# A nanobody against a Microviridae nonstructural protein

The surface covered by this nanobody brought together a strand with exposed hydrophobic side chains, the start of a helix bearing positive charges, and a short helix carrying a glutamate. It belonged to a nonstructural protein from an unclassified member of the Microviridae, possibly just one domain of that protein.

Target sequence: MKIFTVHDSKAEAYLPPFYMKTKGEALRAFETTVKDTNSQFNKYPHDYTLVELGNFDENSAAIVTHQAPLILANASEYIH

Starting nanobody (VHH): QVQLVESGGGLVQAGGSLRLSCAASGFALSKVVTHWYRQAPGKEREWVAAILRRSGTKHYADSVKGRFTISRDNAKNTVYLQMNSLKPEDTAVYYCNVLDLEDDDEDKEYWGQGTQVTVSS

Computed backbone of the complex, before any changes:
């Protein structure tokens, strides 16, 4: 499993993390939220960046993080 | 067939500049996330910069912010890393990395062979 989150640059903080098997799945979920006109990602898209933090091994429960968050997308890429 | 070829590395004195190129074939760089990484001898690979897909939004590691600029030329299907005010600590092999994120079922990640940058004091 891969571990993802969204950075909120206005709050200078990361949202609670979530898990997906692939980067593509995380991107689709993120895009869906960004295109929801009621979401904060839609209202302030430059502030929200999807990142991958690392991996969760389903067999050992080990969590291994990347040296730095791996930047995948900014919400502004799905608007306009 | 997907190919990434880095070029533009070399020997340069501290304070100097180099421009690295990452030329892609087999896919369009405007449709992928491109990263630059570097690896110094005996150290772990370190992320340097990213340029996002269609928006071209750019991100930099704190250690290079203000000195390095990532850019993309879609007509040449090439991503560049302009490195200014180079320091001996920037000495490393620089790698181009591409994330093709269009397929939900499979991660597609590609790496170039790398180009050596050596900064003498």
């Amino acid at each position: 499993m891969k571990i993802f989150t969204v950075h909120d640059s206005k709050a200078e903080a990361y949202l609670p993390p979530f898990y997906m098997k692939t980067k593509g799945e995380a991107l689709r979920a993120f895009e869906t939220t960004v295109k929801d006109t009621n979401s904060q990602f839609n209202k302030y898209p430059h502030d929200y960046t999807l990142v991958e933090l690392g991996n969760f091994d389903e067999n050992s429960a080990a969590i291994v993080t990347h040296q730095a968050p791996l930047i995948l997308a900014n919400a502004s890429e799905y608007i306009h | 067939q997907v190919q990434l070829v880095e070029s533009g590395g070399g020997l340069v004195q501290a304070g100097g500049s180099l421009r690295l190129s990452c030329a892609a074939s087999g896919f369009a760089l405007s449709k992928v996330v491109t990263h630059w990484y570097r690896q110094a001898p005996g150290k772990e690979r370190e992320w340097v910069a990213a340029i996002l897909r269609r928006s071209g939004t750019k991100h930099y590691a704190d250690s290079v912010k203000g000195r390095f600029t990532i850019s993309r030329d879609n007509a040449k299907n090439t991503v560049y890393l302009q490195m200014n005010s180079l320091k001996p600590e920037d000495t490393a092999v620089y790698y181009c990395n591409v994330l093709d994120l269009e397929d939900d079922d499979e991660d597609k990640e590609y790496w170039g062979q790398g180009t050596q940058v050596t900064v003498s004091s």

Residues are numbered sequentially along each chain, without an antibody numbering scheme. Nothing was measured: all structures and effects on binding were computational predictions.

At the start, the nanobody's V33 and H35 in CDR1, W47 in the framework, and L52 and H59 in CDR2 lined the target strand running from L70 to N74. The nanobody's R53 and S55 met the target's E77, while CDR3 reached the target's T22, K23, L27 and R28. A script chose the changes, all in the nanobody, and each variant was built on and compared with the incumbent, the best design so far.

## Around the target's K23

The first variant, H59I + L101F, was computed to be unfavorable. In the incumbent, H59 lay against the target's I71, and L101 in CDR3 against the target's K23 and L27. Both replacements were hydrophobic, but their shapes may have fitted poorly. No reliable binding arrangement emerged, and the cost could not be assigned to either change.

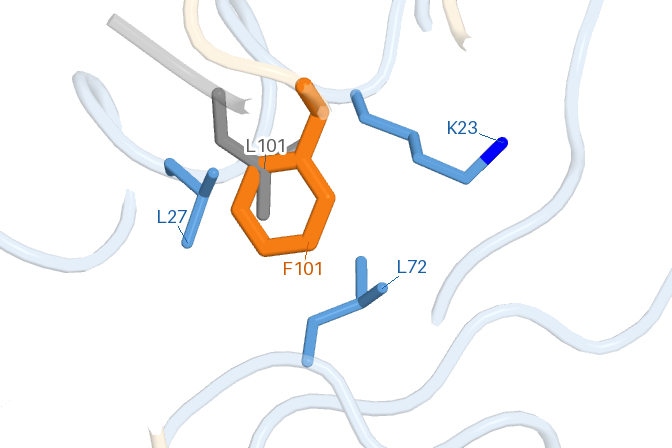
L101F is shown near the target's K23, L27 and L72, with the old side chain in gray, the new one in orange and target residues in blue. Only one of the repeated predictions is pictured each time, with dashes for its possible hydrogen bonds; the text follows the consensus of the predictions, so the two can differ.

L99G was also computed to be unfavorable. This CDR3 leucine had rested between the target's L70 and K23, a lysine whose hydrocarbon stem can serve as a packing surface. Glycine offered no side chain there and probably loosened the loop as well. The model could no longer place the nanobody with confidence.

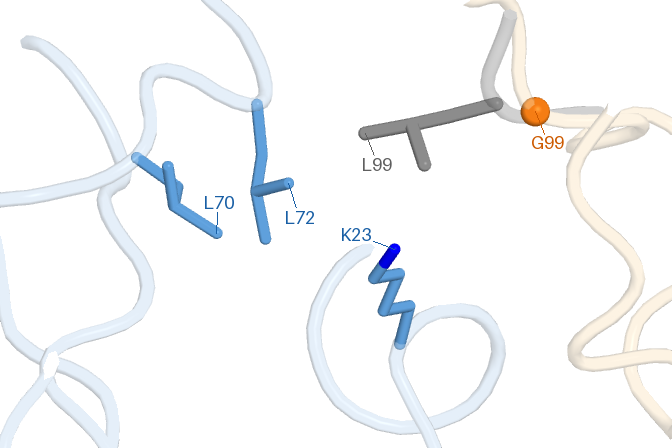
L99G is shown with the target's K23, L70 and L72.

Lengthening a CDR3 acid, D107→E, came out neutral in the computation. Aspartate had formed salt bridges with the target's K2 and K23, packed on T22 and K23, and hydrogen-bonded to the K23 backbone. Glutamate kept all of this except the bridge to K2, which therefore seemed dispensable. The incumbent kept D107.

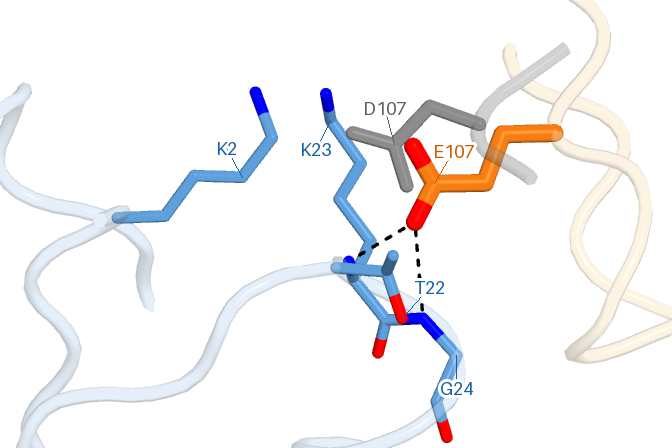
D107E is shown among the target's K2, T22, K23 and G24.

For H59D + D104Q, the computed effect was unfavorable. The first change put a charge where histidine had touched the target's hydrophobic I71. The second removed the CDR3 charge that had paired with the target's R28. Either might have mattered, and the predicted complex was too uncertain to show new contacts.

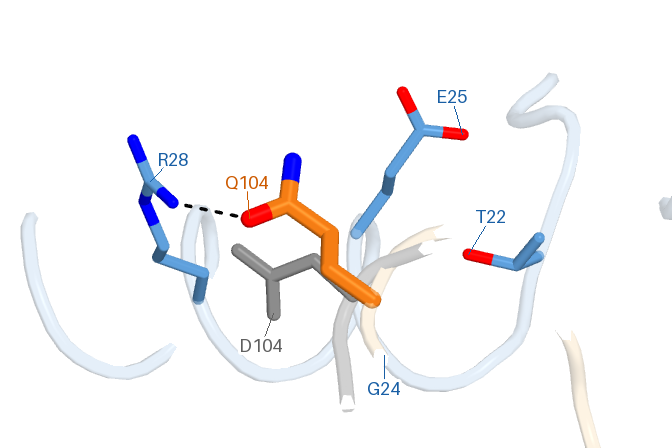
D104Q is shown with the target's T22, G24, E25 and R28.

L99F + L101I made little computed difference and was not adopted. Phenylalanine took over the leucine's packing on the target's K23 and L70, while isoleucine stayed on L27 but no longer reached K23. Together, these CDR3 positions apparently tolerated some reshaping of their hydrophobic side chains.

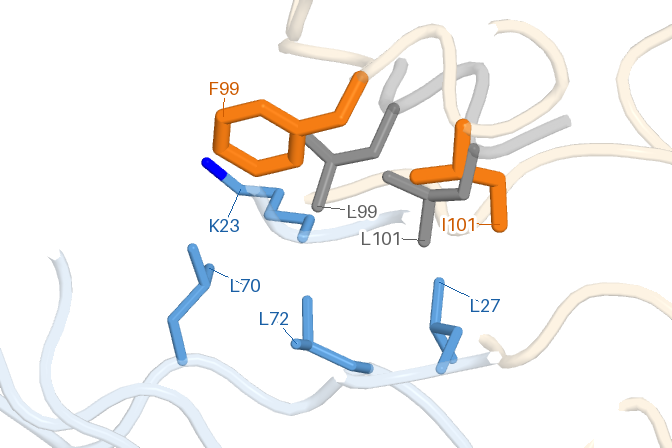
L99F and L101I are shown against the target's K23, L27, L70 and L72.

A polar replacement, L99→N, was computed to be unfavorable. Asparagine resembles leucine in outline, but it brought an amide to the spot between the target's K23 and L70, and no dependable binding geometry was found. Alongside the glycine and phenylalanine results, this suggested that position 99 needed nonpolar bulk.

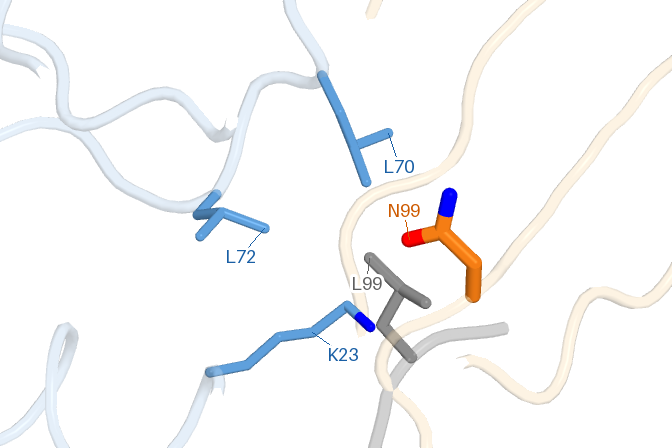
L99N is shown beside the target's K23, L70 and L72.

## The target's strand and the helix at L27

The computation judged L52A + L101V unfavorable. The nanobody's L52 had spanned the target's I71, A73, N74 and E77, and L101 had covered K23 and L27. Shortening both plausibly thinned the packing in CDR2 and CDR3 at once, although the model gave no trustworthy placement in which to check this.

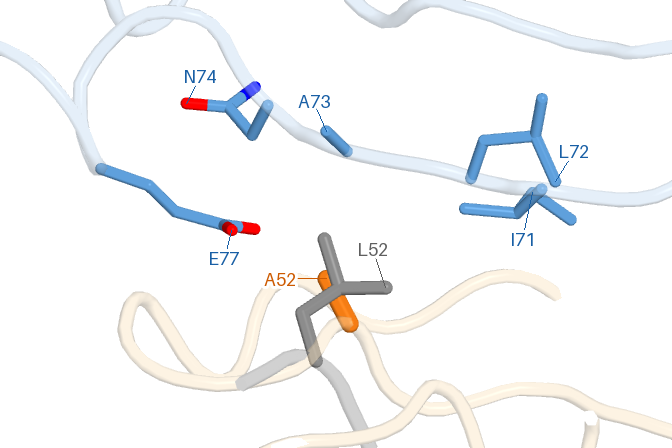
L52A is shown with the target's I71, L72, A73, N74 and E77.

D104→N was computed to be about neutral, so the aspartate stayed. Asparagine preserved the backbone hydrogen bond to the target's T22 and packed on G24, giving up the packing and salt bridge with R28. That ion pair thus seemed to add little, perhaps because charges near the surface are already well satisfied by water.

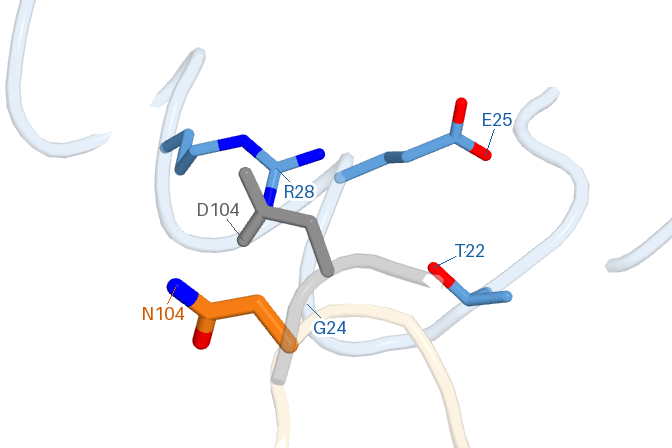
D104N is shown near the target's T22, G24, E25 and R28.

On its own, L101→S was computed to be unfavorable. A small, polar serine could hardly replace leucine's cover over the target's K23 and L27, and the nanobody's position became uncertain. Here the cost belonged to position 101 alone, supporting the inference that hydrophobic packing mattered there.

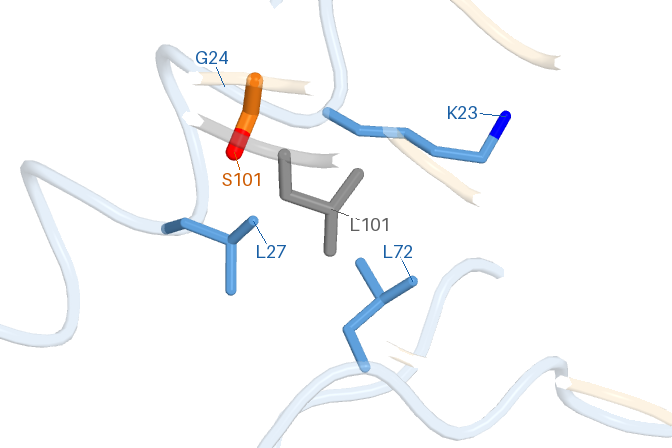
L101S is shown with the target's K23, G24, L27 and L72.

L52F + L101I likewise had an unfavorable computed effect. With no convincing complex, the fate of L52's contacts along the target's strand and E77 was unknown. Since isoleucine at 101 had been tolerated alongside F99, suspicion fell on the bulky ring at 52, though this variant did not isolate it.

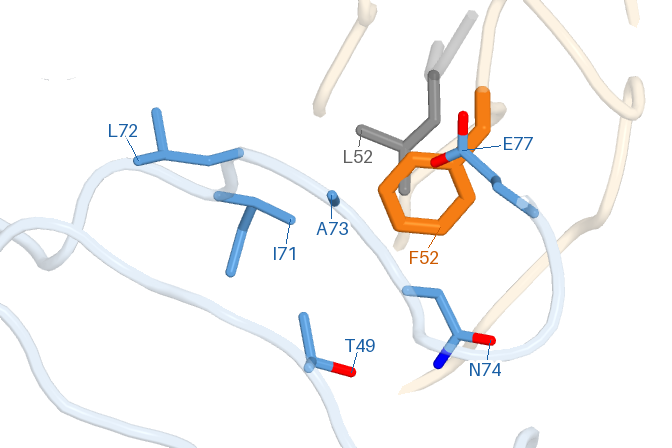
L52F is shown with the target's T49, I71, A73, N74 and E77.

H59→Y was computed to be strongly favorable and became the incumbent. Histidine had simply packed on the target's I71. Tyrosine kept that contact, added packing on T49, and hydrogen-bonded to T49 and N74. Its longer ring with a hydroxyl at the tip seemed well matched to a hydrophobic patch with a polar rim. The gain came despite losses nearby: the nanobody's L52 left I71, and its R53 lost the salt bridge to the target's E77 and the hydrogen bond to Y78.

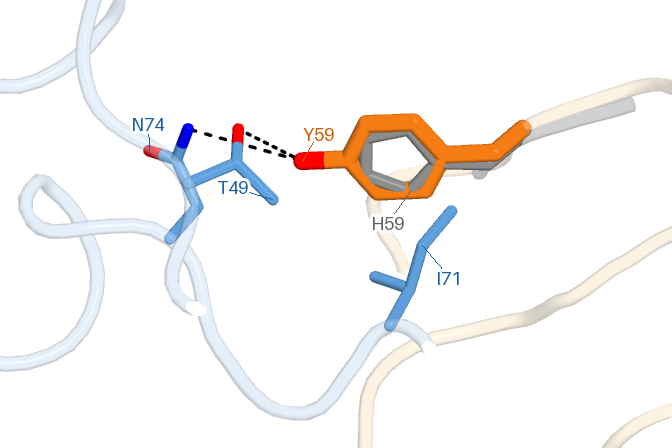
H59Y is shown with the target's T49, I71 and N74.

R53S + Y59M was computed to be strongly unfavorable, and no credible complex was predicted. The nanobody's R53 had by then only grazed the target's L27, E77 and Y78, whereas Y59 was closely engaged. Methionine could supply neither the ring nor the hydroxyl that had served T49 and N74, making it the likelier cause, although a contribution from serine could not be excluded.

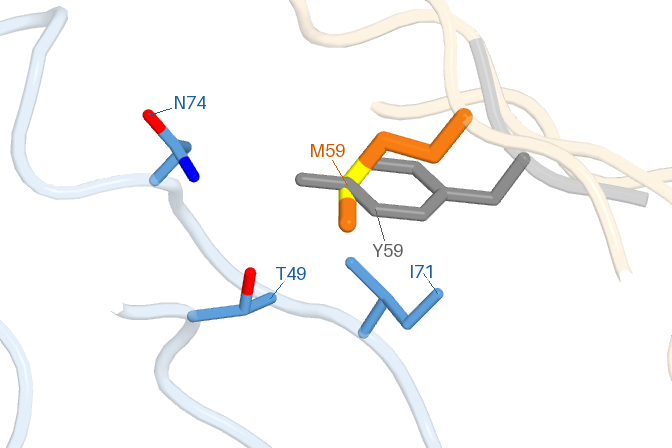
Y59M is shown near the target's T49, I71 and N74.

## CDR3 and CDR1 across the binding face

For D107→Y, the computation gave a large unfavorable effect. The change replaced a compact acid, paired with the target's K2 and K23, with a bulky neutral ring, and the binding arrangement could not be resolved. Given that glutamate had been tolerated, lost charge, crowding near the target's T22 and K23, or both were plausible explanations.

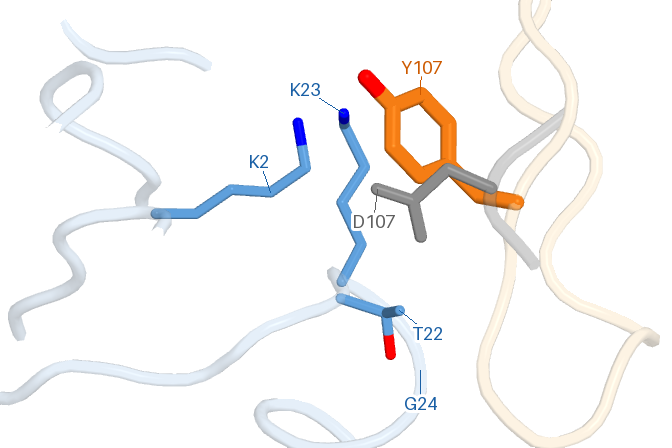
D107Y is shown with the variant laid onto the earlier design's pose, beside the target's K2, T22, K23 and G24.

In CDR1, V33→F was computed to be strongly unfavorable as well. Valine had only brushed the target's I71 and L72, and phenylalanine packed on both L27 and L72. However, the nanobody's H35 lost its packing on I71 and its hydrogen bond to that residue's backbone, and W47 came away from the target's A68. The ring apparently made its own contacts by displacing its neighbors from the strand.

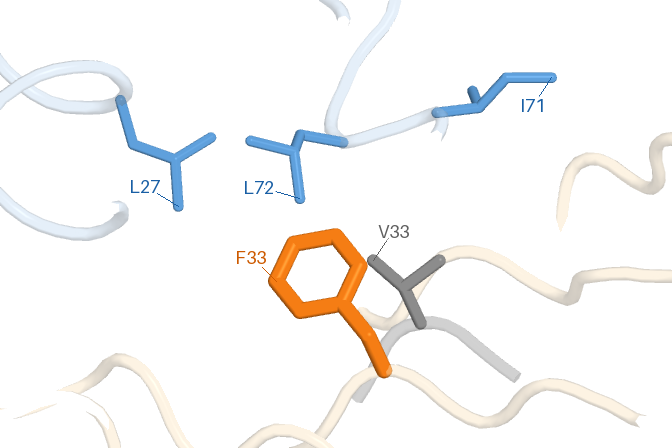
V33F is shown with the target's L27, I71 and L72.

V33I + D104I was computed to be favorable, and both changes entered the incumbent. Isoleucine at 33 packed on the target's L72 without the disruption of H35 seen with phenylalanine. Isoleucine at 104 gave up the salt bridge to the target's R28 but still packed on G24 and R28 and kept the backbone hydrogen bond to T22. Elsewhere, the nanobody's L101 lost contact with L72, and its D105 came close to the target's similarly charged E25. Better nonpolar packing may have outweighed these costs, but neither change could be credited alone.

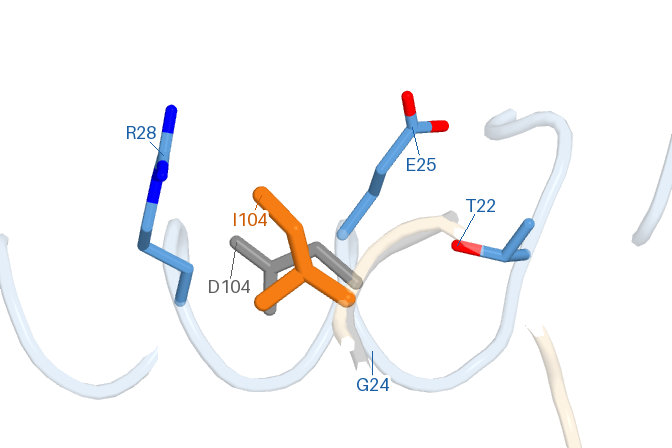
D104I is shown with the target's T22, G24, E25 and R28.

## CDR2 beside the target's E77

The computed effect of L52→W was strongly unfavorable. Leucine had sat against the target's A73, N74 and E77, where the strand gives way to the short helix. With tryptophan, the model found no placement it could support. The indole was probably too large for that space, in keeping with the earlier variant that carried phenylalanine there.

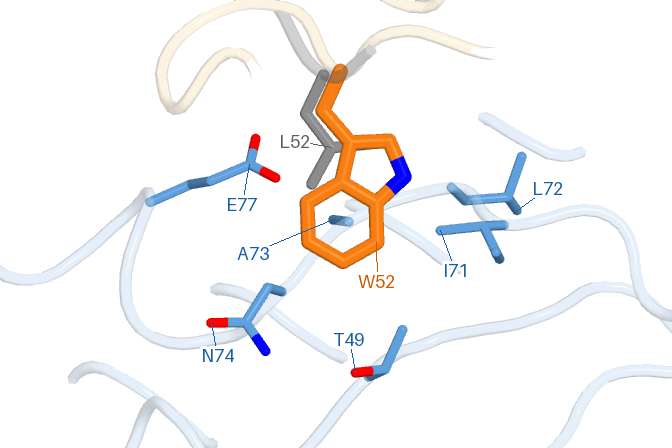
L52W is shown with the target's T49, I71, A73, N74 and E77.

L52G + L101V was computed to be unfavorable. Valine retained the packing on the target's K23 and L27, but glycine gave up A73 and N74 and scarcely reached E77. The interface shifted: the nanobody's T57 met E77 and Y59 drew closer to N74, while W47 lost its hold on the target's Q67 and A68, and S55 its hydrogen bond to E77. The contacts pointed toward the missing leucine at 52, without proving it responsible.

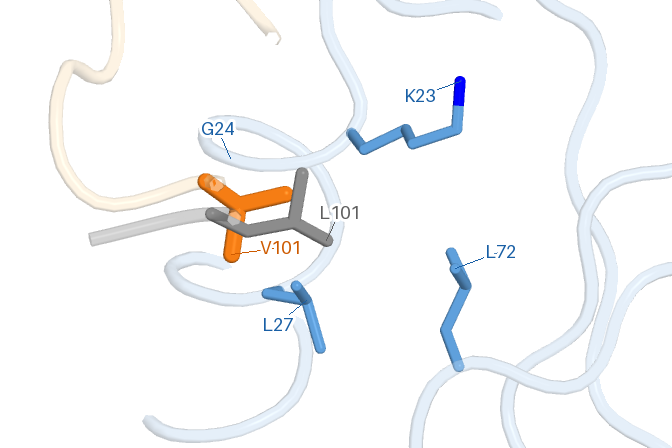
L101V is shown with the target's K23, G24, L27 and L72.

T57→N left the computed outcome essentially unchanged and was not kept. This CDR2 threonine had made no consistent contact, and asparagine only skimmed the target's N74 and S76. Exchanging small polar residues at the margin apparently offered little to gain or lose.

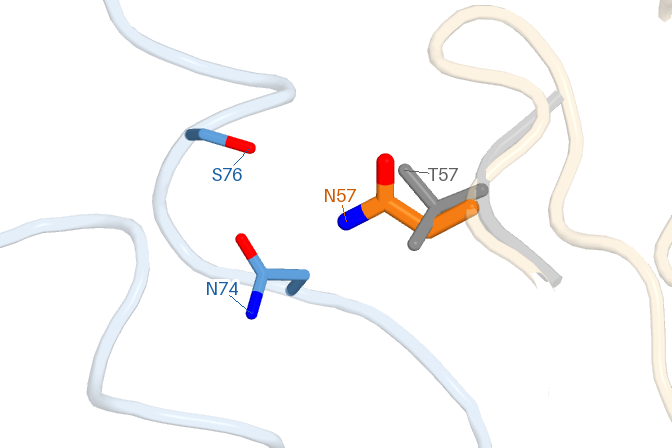
T57N is shown near the target's N74 and S76.

K31D + S55L was computed to be favorable and replaced the incumbent. Position 31 in CDR1 had no lasting contact with the target as either lysine or aspartate. In CDR2, S55 had packed on and hydrogen-bonded to the target's E77, whereas leucine made only glancing contact with S76 and E77. The contacts did not explain the gain. A shift in overall charge or loop shape was possible, but neither change was tested alone.

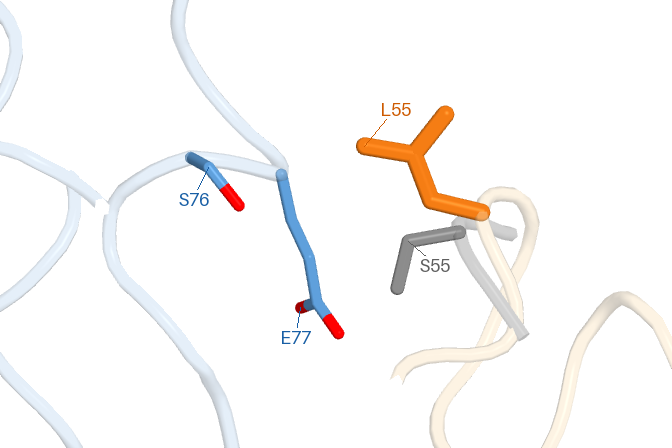
S55L is shown beside the target's S76 and E77.

## The whole interface

That variant was the best design overall, carrying K31D + V33I + S55L + H59Y + D104I. It was computed to be far more favorable than the start, with a confidently modelled interface.

Final nanobody: QVQLVESGGGLVQAGGSLRLSCAASGFALSDVITHWYRQAPGKEREWVAAILRRLGTKYYADSVKGRFTISRDNAKNTVYLQMNSLKPEDTAVYYCNVLDLEDIDEDKEYWGQGTQVTVSS

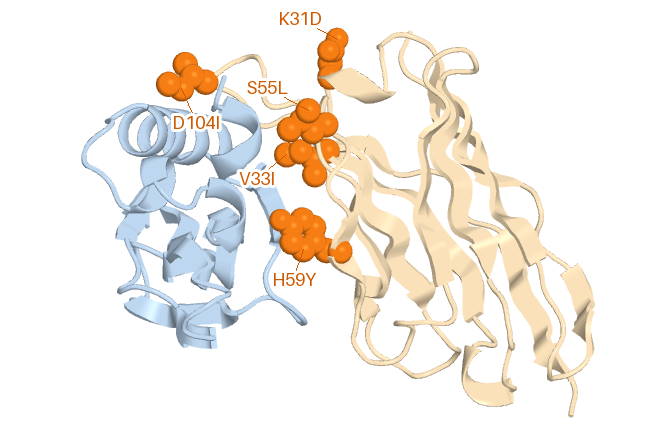
The final complex is shown with the target in pale blue, the nanobody in pale orange and the side chains that differ from the start as orange spheres.

## What this target asks of a binder

Along the target's strand, the predictions favored close packing supported by hydrogen bonds. The clearest gain was tyrosine at nanobody position 59, covering I71 and bonding to T49 and N74. A medium aliphatic residue suited position 33 over L72, and leucine suited position 52 against A73, N74 and E77. The nanobody's H35 and W47, never varied, held the strand and the adjoining loop, helped by framework E44 and E46 against the target's Q67.

Around the target's K23 and L27, the predictions favored substantial hydrophobic side chains at nanobody positions 99 and 101 and an acid at 107. Position 104 kept its backbone bond to the target's T22 with aspartate, asparagine or isoleucine, and did not appear to need a negative charge.

The predictions argued against large rings at 33, 52 and 107, against glycine or small polar residues at 99, and against serine at 101. Variants that shortened L52 or gave up Y59 also fared worse, though always with another change present. Overall, the predictions favored side chains that filled the available space while leaving their neighbors seated on the target's strand.